The target is a KOW domain-containing protein from Pseudonocardiaceae.

Target sequence: MTEQLKDWRGTPIKEWQTVIYGAPVGRSVAMVEGTVVGFTPSGRVWIEVKHRAYGGWGAERKPRVHVGPDRLTVVTELPPTSLPTEAEAAAAEKARLRDSYLERLAELKAGAAPRGAWETTEYVSHQIARYS

Starting binder sequence: GEKIKKLMAKAMIMILKLVEKKIPDSQVESVMQAIEKVFDKIEKLIKKRGKPPSRKEIIKIFEKVIKKNYPEYVDELKKIFKKFFKKLVKALKQ

In silico complex, binder last:
Amino acid sequence: MTEQLKDWRGTPIKEWQTVIYGAPVGRSVAMVEGTVVGFTPSGRVWIEVKHRAYGGWGAERKPRVHVGPDRLTVVTELPPTSLPTEAEAAAAEKARLRDSYLERLAELKAGAAPRGAWETTEYVSHQIARYS
Amino acid sequence: GEKIKKLMAKAMIMILKLVEKKIPDSQVESVMQAIEKVFDKIEKLIKKRGKPPSRKEIIKIFEKVIKKNYPEYVDELKKIFKKFFKKLVKALKQ
């Protein structure tokens, strides 16, 4: 029997609704906006992330997350935002990483000490290709 | 000392290539950062002790770092890393 899930204010949660929540990120909270795309058997809500106000890059950029319904707010209308979409933020992070590895490659070729035996020009070059 | 450095360099590249095949592309960077941390801890132990850590100690370092951040990939990454454990331990004894 499927119980109607409700947000913390008692609003029914339905597929394709826009929701917001505060995601813990280390010692901070990142406000997240996304779209409900499903429900787990255990009663959590699957959300496809659309915007993050602040958050760690890399490991914490999963495009889909599941969240307890009592931590969500269902919203009906939101004003336009200058925040990048999650897709735009991912592309920008890819470009940032590529540029960072290009700079690191130049430093290593100029004789800078590697951070460890693992950091070779071959390794860095492979990372550049991966983010290209 | 140079045999160990060469082995660690080769291991990192081989690990990256295997991670690319097994881990979603969006997570590869952060997984490799965790693996870099494992390698850094191993290098610090070698420098501090003047002798190689045991295979058991290397596996414990790996599990602590990876299990905390990537429990869903621990088994797959352990398989990848085990291929190089034997070579690393052998090189450290020399």
């Amino acid at each position: 029997m499927t119980e109607q899930l409700k947000d913390w204010r008692g609003t029914p949660i339905k597929e394709w609704q826009t929701v917001i929540y505060g995601a813990p990120v280390g010692r901070s909270v990142a406000m997240v906006e996304g779209t409900v795309v499903g429900f787990t058997p255990s009663g959590r809500v699957w959300i496809e992330v659309k915007h993050r106000a602040y958050g760690g890059w890399g490991a914490e950029r999963k495009p889909r997350v599941h969240v307890g319904p009592d931590r969500l707010t269902v919203v009906t209308e939101l004003p336009p935002t200058s925040l990048p979409t999650e897709a735009e933020a991912a592309a920008a992070e890819k470009a940032r990483l590529r540029d960072s590895y290009l700079e690191r490659l130049a430093e290593l070729k100029a004789g800078a000490a590697p951070r460890g035996a693992w950091e070779t020009t071959e390794y860095v070059s492979h990372q550049i290709a991966r983010y290209s | 000392g140079e045999k160990i450095k060469k082995l660690m360099a080769k291991a990192m590249i081989m690990i990256l290539k295997l991670v690319e095949k097994k881990i979603p592309d969006s997570q590869v960077e952060s997984v490799m950062q965790a693996i870099e941390k494992v390698f850094d801890k191993i290098e610090k132990l070698i420098k501090k002790r003047g002798k190689p850590p045991s295979r058991k100690e290397i596996i414990k370092i790996f599990e602590k770092v990876i299990k905390k951040n990537y429990p869903e990939y621990v088994d797959e990454l352990k398989k990848i890393f085990k291929k190089f454990f034997k070579k690393l331990v052998k090189a450290l004894k020399q």

All structures and binding outcomes described here are computed, not measured.

The first design applies E20D/M32L to the starting binder. Its Glu20 forms a salt bridge with target Arg130 and a hydrogen bond with His126, while Met32 rests against target Tyr123. The design is predicted to bind far worse, and the starting sequence remains the incumbent, the best design so far. The variant cannot be placed reliably on the target. Both new side chains have less reach, which may matter, but their effects cannot be separated.

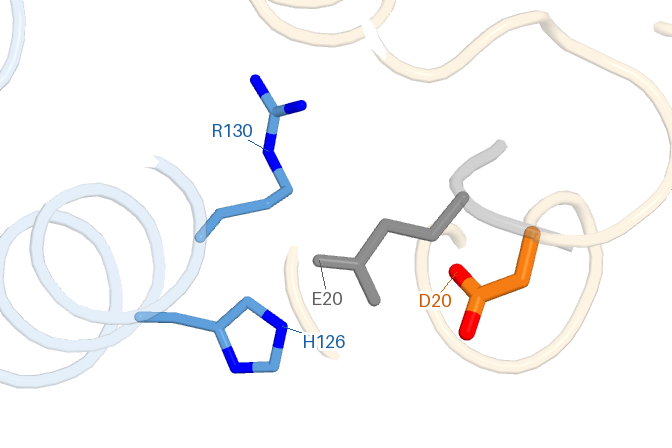
E20D, overlaid on the earlier design's pose near His126 and Arg130, with the old side chain gray, the new one orange and target residues blue. In every panel, a dashed line is a polar contact in that particular model; some don't hold up in repeat predictions, and the text doesn't count them.

Next comes S26W/E29H, in the binder's second helix. Ser26 has no persistent contact with the target, whereas Glu29 touches target Leu97, Tyr101 and Tyr131 and hydrogen-bonds to both tyrosines. This design ranks higher and becomes the incumbent, so both replacements are carried forward. Trp26 lies against the target loop of Glu60, Arg61, Lys62 and Pro63, and binder Ser30 and Tyr70 also engage Glu60. His29 keeps Leu97 and Tyr101 but loses Tyr131. A broad ring covering more of the target is a plausible source of the gain, though the pair does not isolate it.

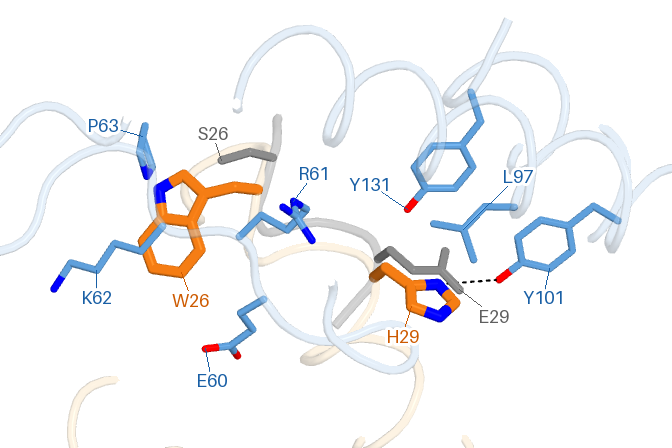
S26W and E29H with the target's Glu60 to Pro63, Leu97, Tyr101 and Tyr131.

In A9I/E43K, the binder gives up Ala9, which grazes target Ala117, Trp118 and Thr120, and Glu43, which sits against Gly116 and Ala117 and hydrogen-bonds to the latter's backbone. The result is a much poorer predicted binder. Ile9 reaches Thr120, but Lys43 finds no stable partner, and binder Lys5 and Leu16 lose contacts too. Lysine cannot accept a hydrogen bond as a carboxylate does, so this end of the interface may have lost an anchor.

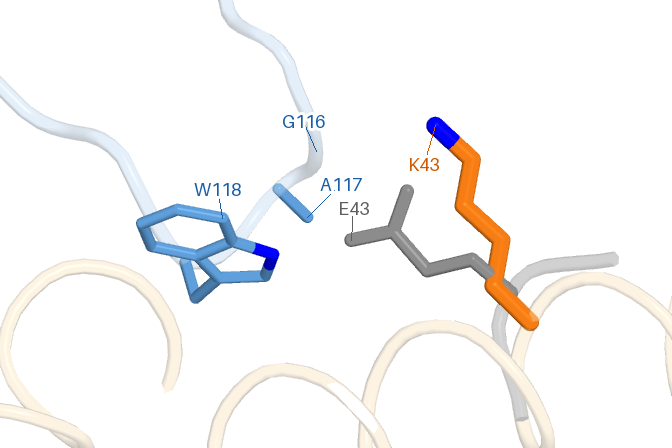
E43K beside target Gly116, Ala117 and Trp118.

E20I/W26F replaces the binder's Glu20, salt-bridged to target Arg130, and Trp26, which covers the target loop from Glu60 to Pro63. The pair is predicted to be harmful. Ile20 still touches Arg130, without the charge pairing. Phe26 keeps Arg61, Lys62 and Pro63 but misses Glu60, as binder Ser30 now does. Either the missing salt bridge or the smaller ring could be responsible.

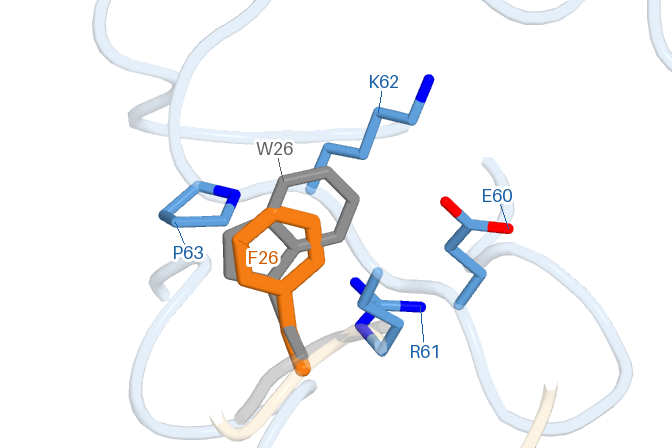
W26F with target Glu60, Arg61, Lys62 and Pro63.

D40L changes a binder aspartate that touches and hydrogen-bonds to target Trp118. The replacement is predicted to be harmless but brings no gain, so the incumbent stays. Leu40 only brushes target Arg115 and Trp118. The hydrogen bond seems dispensable, perhaps because water competes for the same polar groups.

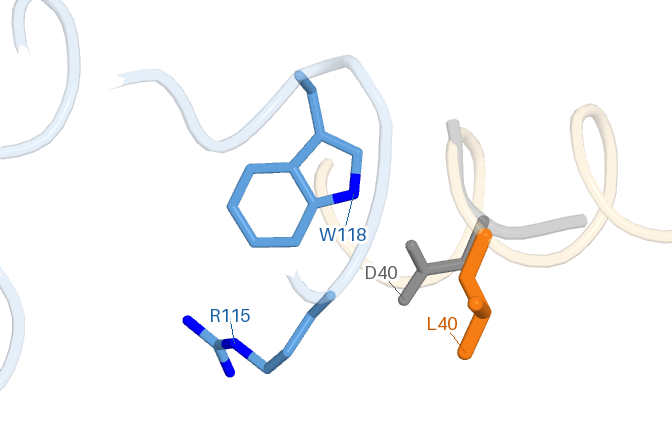
D40L near target Arg115 and Trp118.

M12I/E20R alters the binder's first helix, where Met12 lies against target Trp118 and Tyr123 and Glu20 pairs with target Arg130. This design ranks lower. Ile12 retains both aromatic partners, while Arg20 brings a positive charge close to Arg130. Repulsion is the more obvious explanation, although branched isoleucine may also fit less well than flexible methionine.

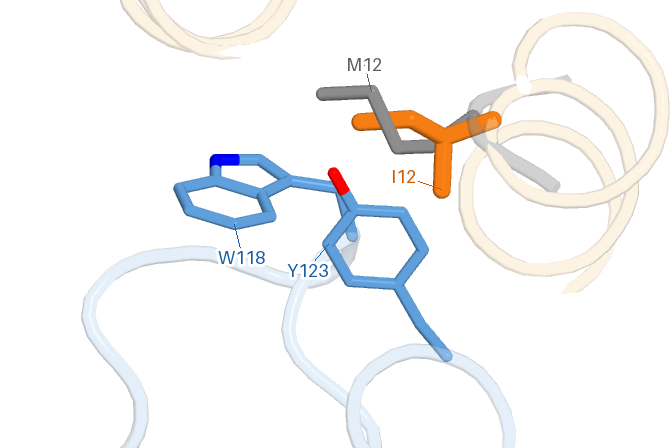
M12I with target Trp118 and Tyr123.

With D25E/W26K, two binder neighbors change: Asp25, which forms a salt bridge with target Arg130, and Trp26 on the target's Glu60 loop. Predicted binding is worse. Glu25 preserves the salt bridge, but Lys26 makes no lasting contact, and binder Ser30 and Tyr70 both let go of Glu60. The loss of the ring is the likelier cause, since a flexible lysine offers the loop no flat surface.

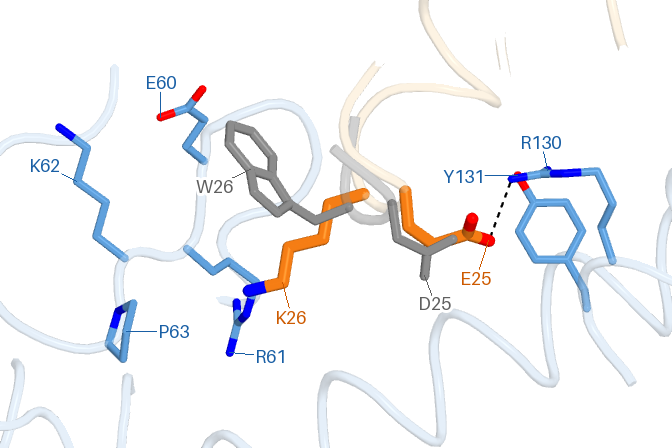
D25E and W26K with the target's Glu60 to Pro63, Arg130 and Tyr131.

V28A trims a binder valine that presses against target Arg130. The design is predicted to bind better and takes over as the incumbent, adding Ala28 to Trp26 and His29. Ala28 hardly reaches Arg130, and binder His29 gains a hydrogen bond to target Tyr131. Other contacts disappear, including the salt bridge from binder Asp25 to Arg130. A smaller side chain may let the helix settle more comfortably, and alanine also favors helices more than valine does.

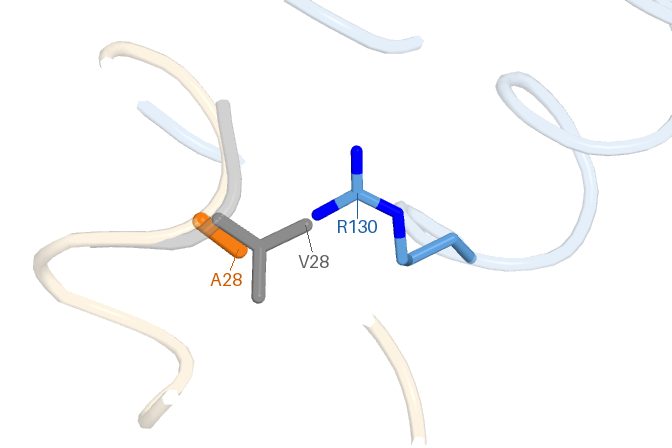
V28A beside target Arg130.

The next design is H29L/E36R. In the incumbent, His29 touches target Leu97 and hydrogen-bonds to Tyr131, while Glu36 forms a salt bridge with target Arg115, rests on Trp118 and hydrogen-bonds to Tyr123. The variant is a poorer predicted binder. Leu29 keeps only Leu97. Arg36 stays on Trp118 but sets a like charge near Arg115, and binder Asp40 loses its own salt bridge to that arginine. Both replacements remove polar interactions, so both may contribute.

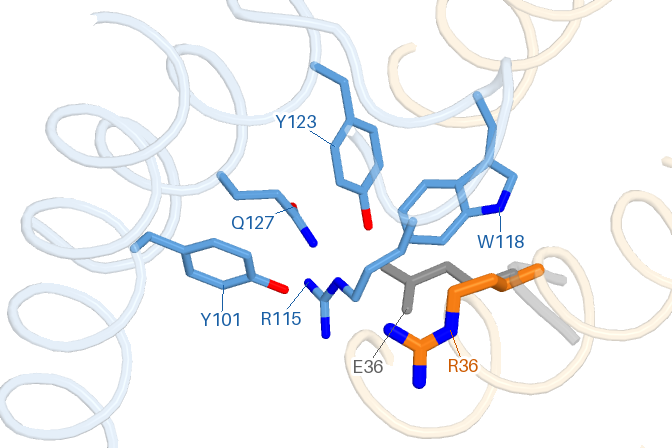
E36R among target Tyr101, Arg115, Trp118, Tyr123 and Gln127.

A28D puts a carboxylate in place of binder Ala28, which lies just within reach of target Arg130. The replacement is predicted to be harmful. Asp28 does form a salt bridge with Arg130 and a hydrogen bond with target Tyr131, but binder His29 loses its bond to that tyrosine, and binder Glu72 comes near the like-charged target Glu60. New contacts can cost more than they return. Since valine also ranks below alanine, this position probably suits a small side chain.

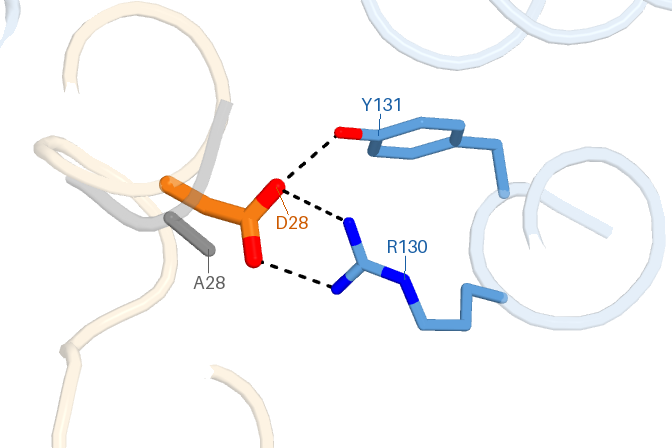
A28D with target Arg130 and Tyr131.

W26F/K37Y combines a change to binder Trp26, on the target's Glu60 loop, with one to Lys37, which has no regular target partner. The design ranks far lower. Phe26 again holds Arg61, Lys62 and Pro63 without Glu60, and Tyr37 stays clear of the target. Reduced loop coverage may play a part, but the contacts do not explain so large a drop.

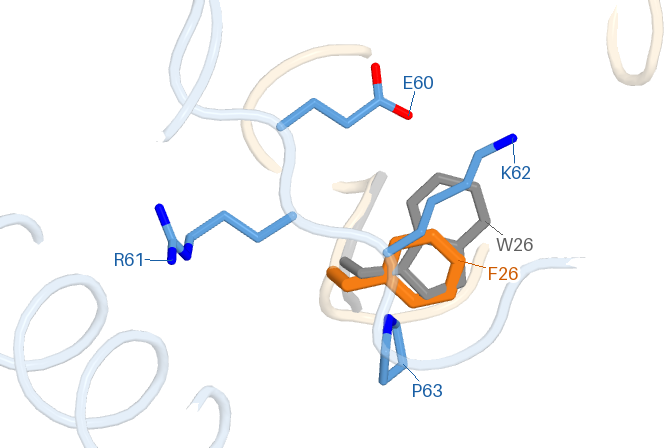
W26F alongside the target loop from Glu60 to Pro63.

A9R/K37E introduces a positive charge at binder Ala9, which lightly touches target Ala117, Trp118 and Thr120, and reverses the charge of Lys37, which makes no consistent target contact. Together they are predicted to worsen binding. Arg9 lies against Thr120, and Glu37 remains unengaged. The contacts offer no clear reason.

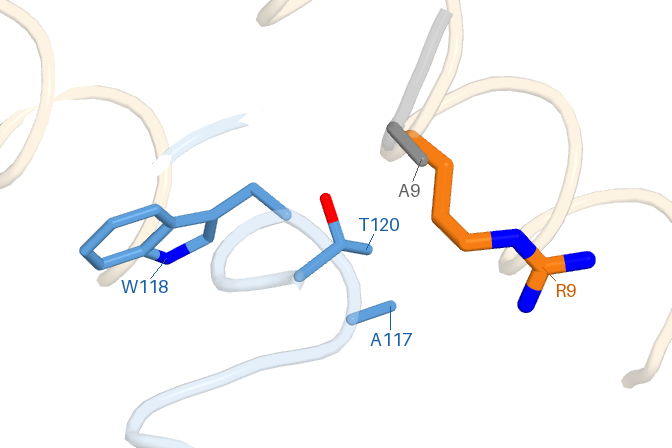
A9R near target Ala117, Trp118 and Thr120.

G1S changes the binder's first residue, a glycine that does not engage the target. The ranking is essentially unchanged, and the incumbent is kept. Ser1 makes no contact either, as is common at a chain end. The hydrogen bond from binder His29 to target Tyr131 drops out, suggesting that this bond alone is not decisive.

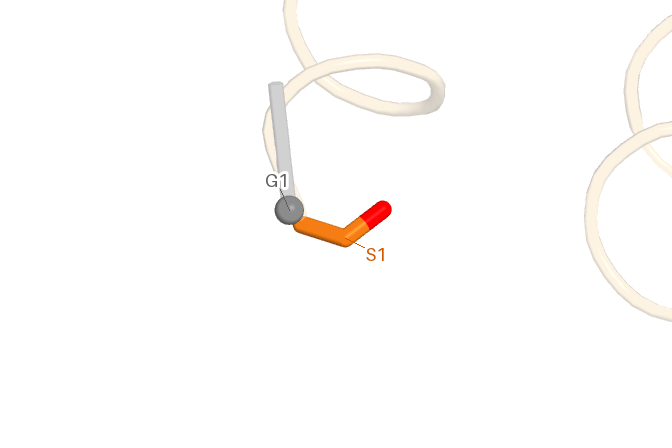
G1S, with no target residue near enough to be drawn.

H29V by itself replaces the binder histidine that touches target Leu97 and hydrogen-bonds to Tyr131. It is predicted to bind worse. Val29 contacts both residues but cannot form a side-chain hydrogen bond. The site may prefer histidine's flat, polar ring, and valine's branching close to the backbone may also suit the helix poorly.

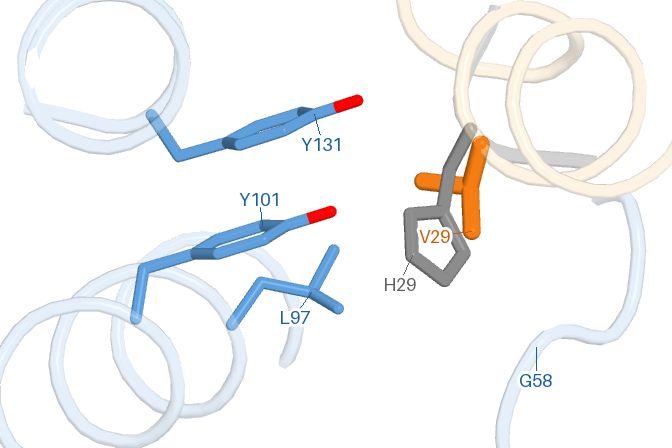
H29V with target Gly58, Leu97, Tyr101 and Tyr131.

E20H/E43M removes two binder glutamates: Glu20, now simply resting against target Arg130, and Glu43, which holds target Gly116 and Ala117. This design ranks below the incumbent. His20 gains contacts, touching target His126 and Arg130 and hydrogen-bonding to Gln127. Met43 loses hold of the target, and binder Glu36 and Asp40 lose their salt bridges to Arg115. As with Lys43, the pattern suggests that this target loop favors the glutamate, though neither design changes that position alone.

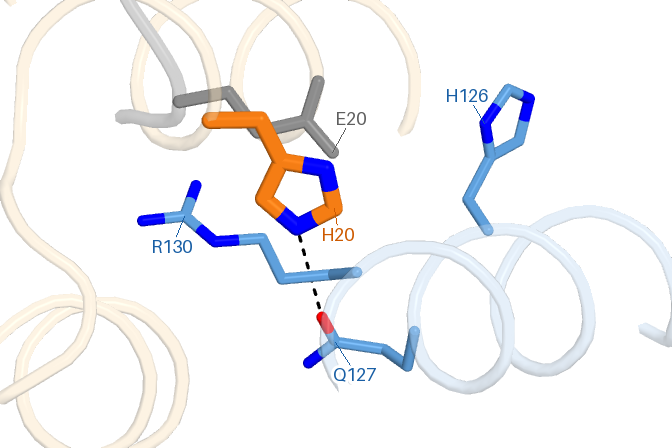
E20H with target His126, Gln127 and Arg130.

W26S returns binder position 26 to serine, removing the ring that spans target Glu60 to Pro63. The replacement is predicted to be very harmful. Ser26 merely skims Glu60 and Pro63, and binder Tyr70 loses its hydrogen bond to Glu60. This single change isolates the value of tryptophan, which probably comes from the broad surface it buries against the loop.

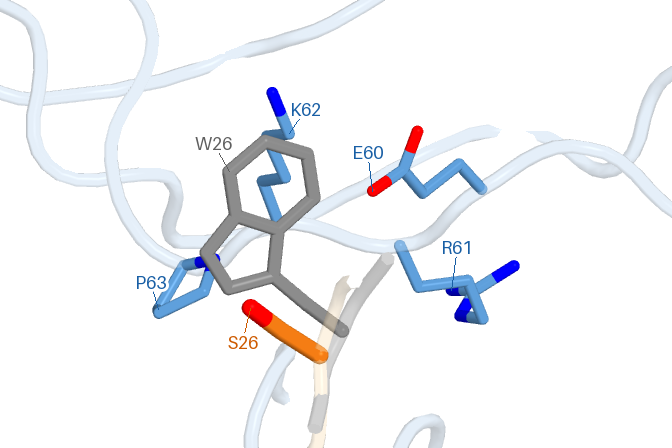
W26S with target Glu60, Arg61, Lys62 and Pro63.

A9W/I13V enlarges binder Ala9, in faint contact with target Ala117, Trp118 and Thr120, and shortens Ile13, which lies on target Glu122 and Tyr123. Predicted binding is about the same, and neither replacement is kept. Trp9 takes over Glu122 and Tyr123, while Val13 withdraws. The two positions are one helical turn apart, so one seems able to cover this patch for the other.

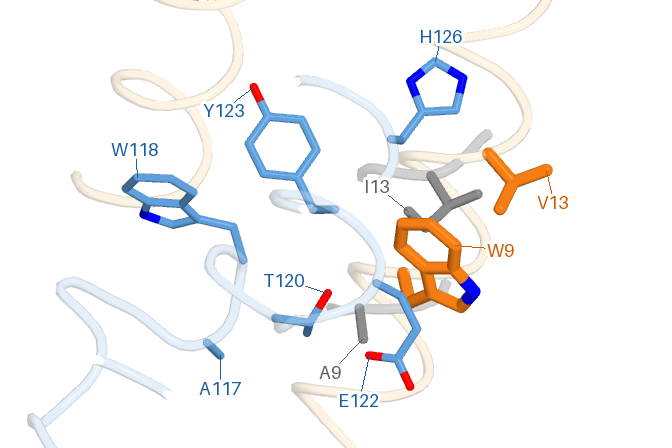
A9W and I13V with target Ala117, Trp118, Thr120, Glu122, Tyr123 and His126.

E20N swaps binder Glu20, which lies against target Arg130, for a shorter, neutral amide. The design ranks level with the incumbent, which stays. Asn20 hydrogen-bonds to Arg130. A negative charge is apparently unnecessary here, at least with Ala28 present, which cautions against blaming position 20 alone for the earlier losses in paired designs.

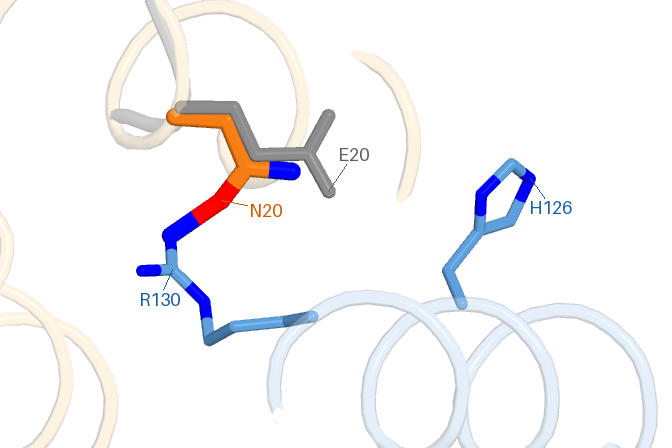
E20N near target His126 and Arg130.

The best design overall carries S26W/V28A/E29H. It is predicted to bind far better than the starting sequence, and its interface is modelled with confidence.

Final binder sequence: GEKIKKLMAKAMIMILKLVEKKIPDWQAHSVMQAIEKVFDKIEKLIKKRGKPPSRKEIIKIFEKVIKKNYPEYVDELKKIFKKFFKKLVKALKQ

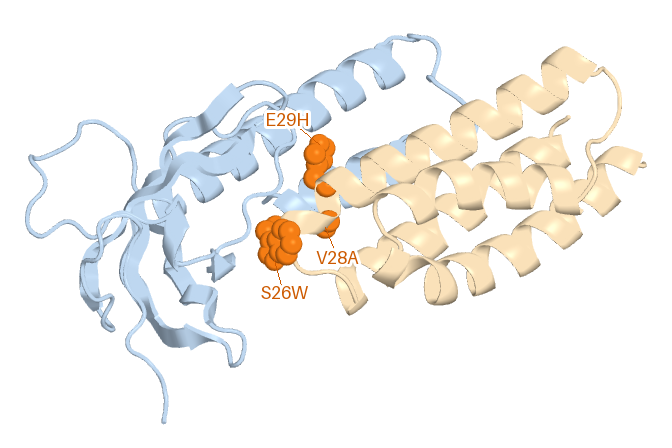
The final complex, with the target pale blue, the binder pale orange and the side chains that differ from the start as orange spheres.

For this target, the predictions most clearly favor tryptophan at binder position 26, covering the target loop from Glu60 to Pro63, with binder Gln27, Ser30 and Tyr70 also meeting Glu60. They favor a small alanine at 28, beside target Arg130, and histidine at 29, against target Leu97 and Tyr131.

Around the target's Trp118 and Tyr123, the modelled interface rests on the binder's hydrophobic Met12, Ile13, Leu16, Met32 and Phe39, although none is tested alone. Paired replacements suggest keeping glutamate at binder position 36, near target Arg115, and at 43, by the Ala117 backbone. There is more freedom at binder position 20, where asparagine serves as well as glutamate, at 40, which tolerates leucine, and at 1, which tolerates serine.

The predictions argue against a smaller side chain at binder position 26, valine or aspartate at 28, and valine at 29. Less directly, they discourage positive charges at 20, 36 and 43, near the target's arginine-bearing patches. An added salt bridge or hydrogen bond is favored only if the rest of the interface still fits around it.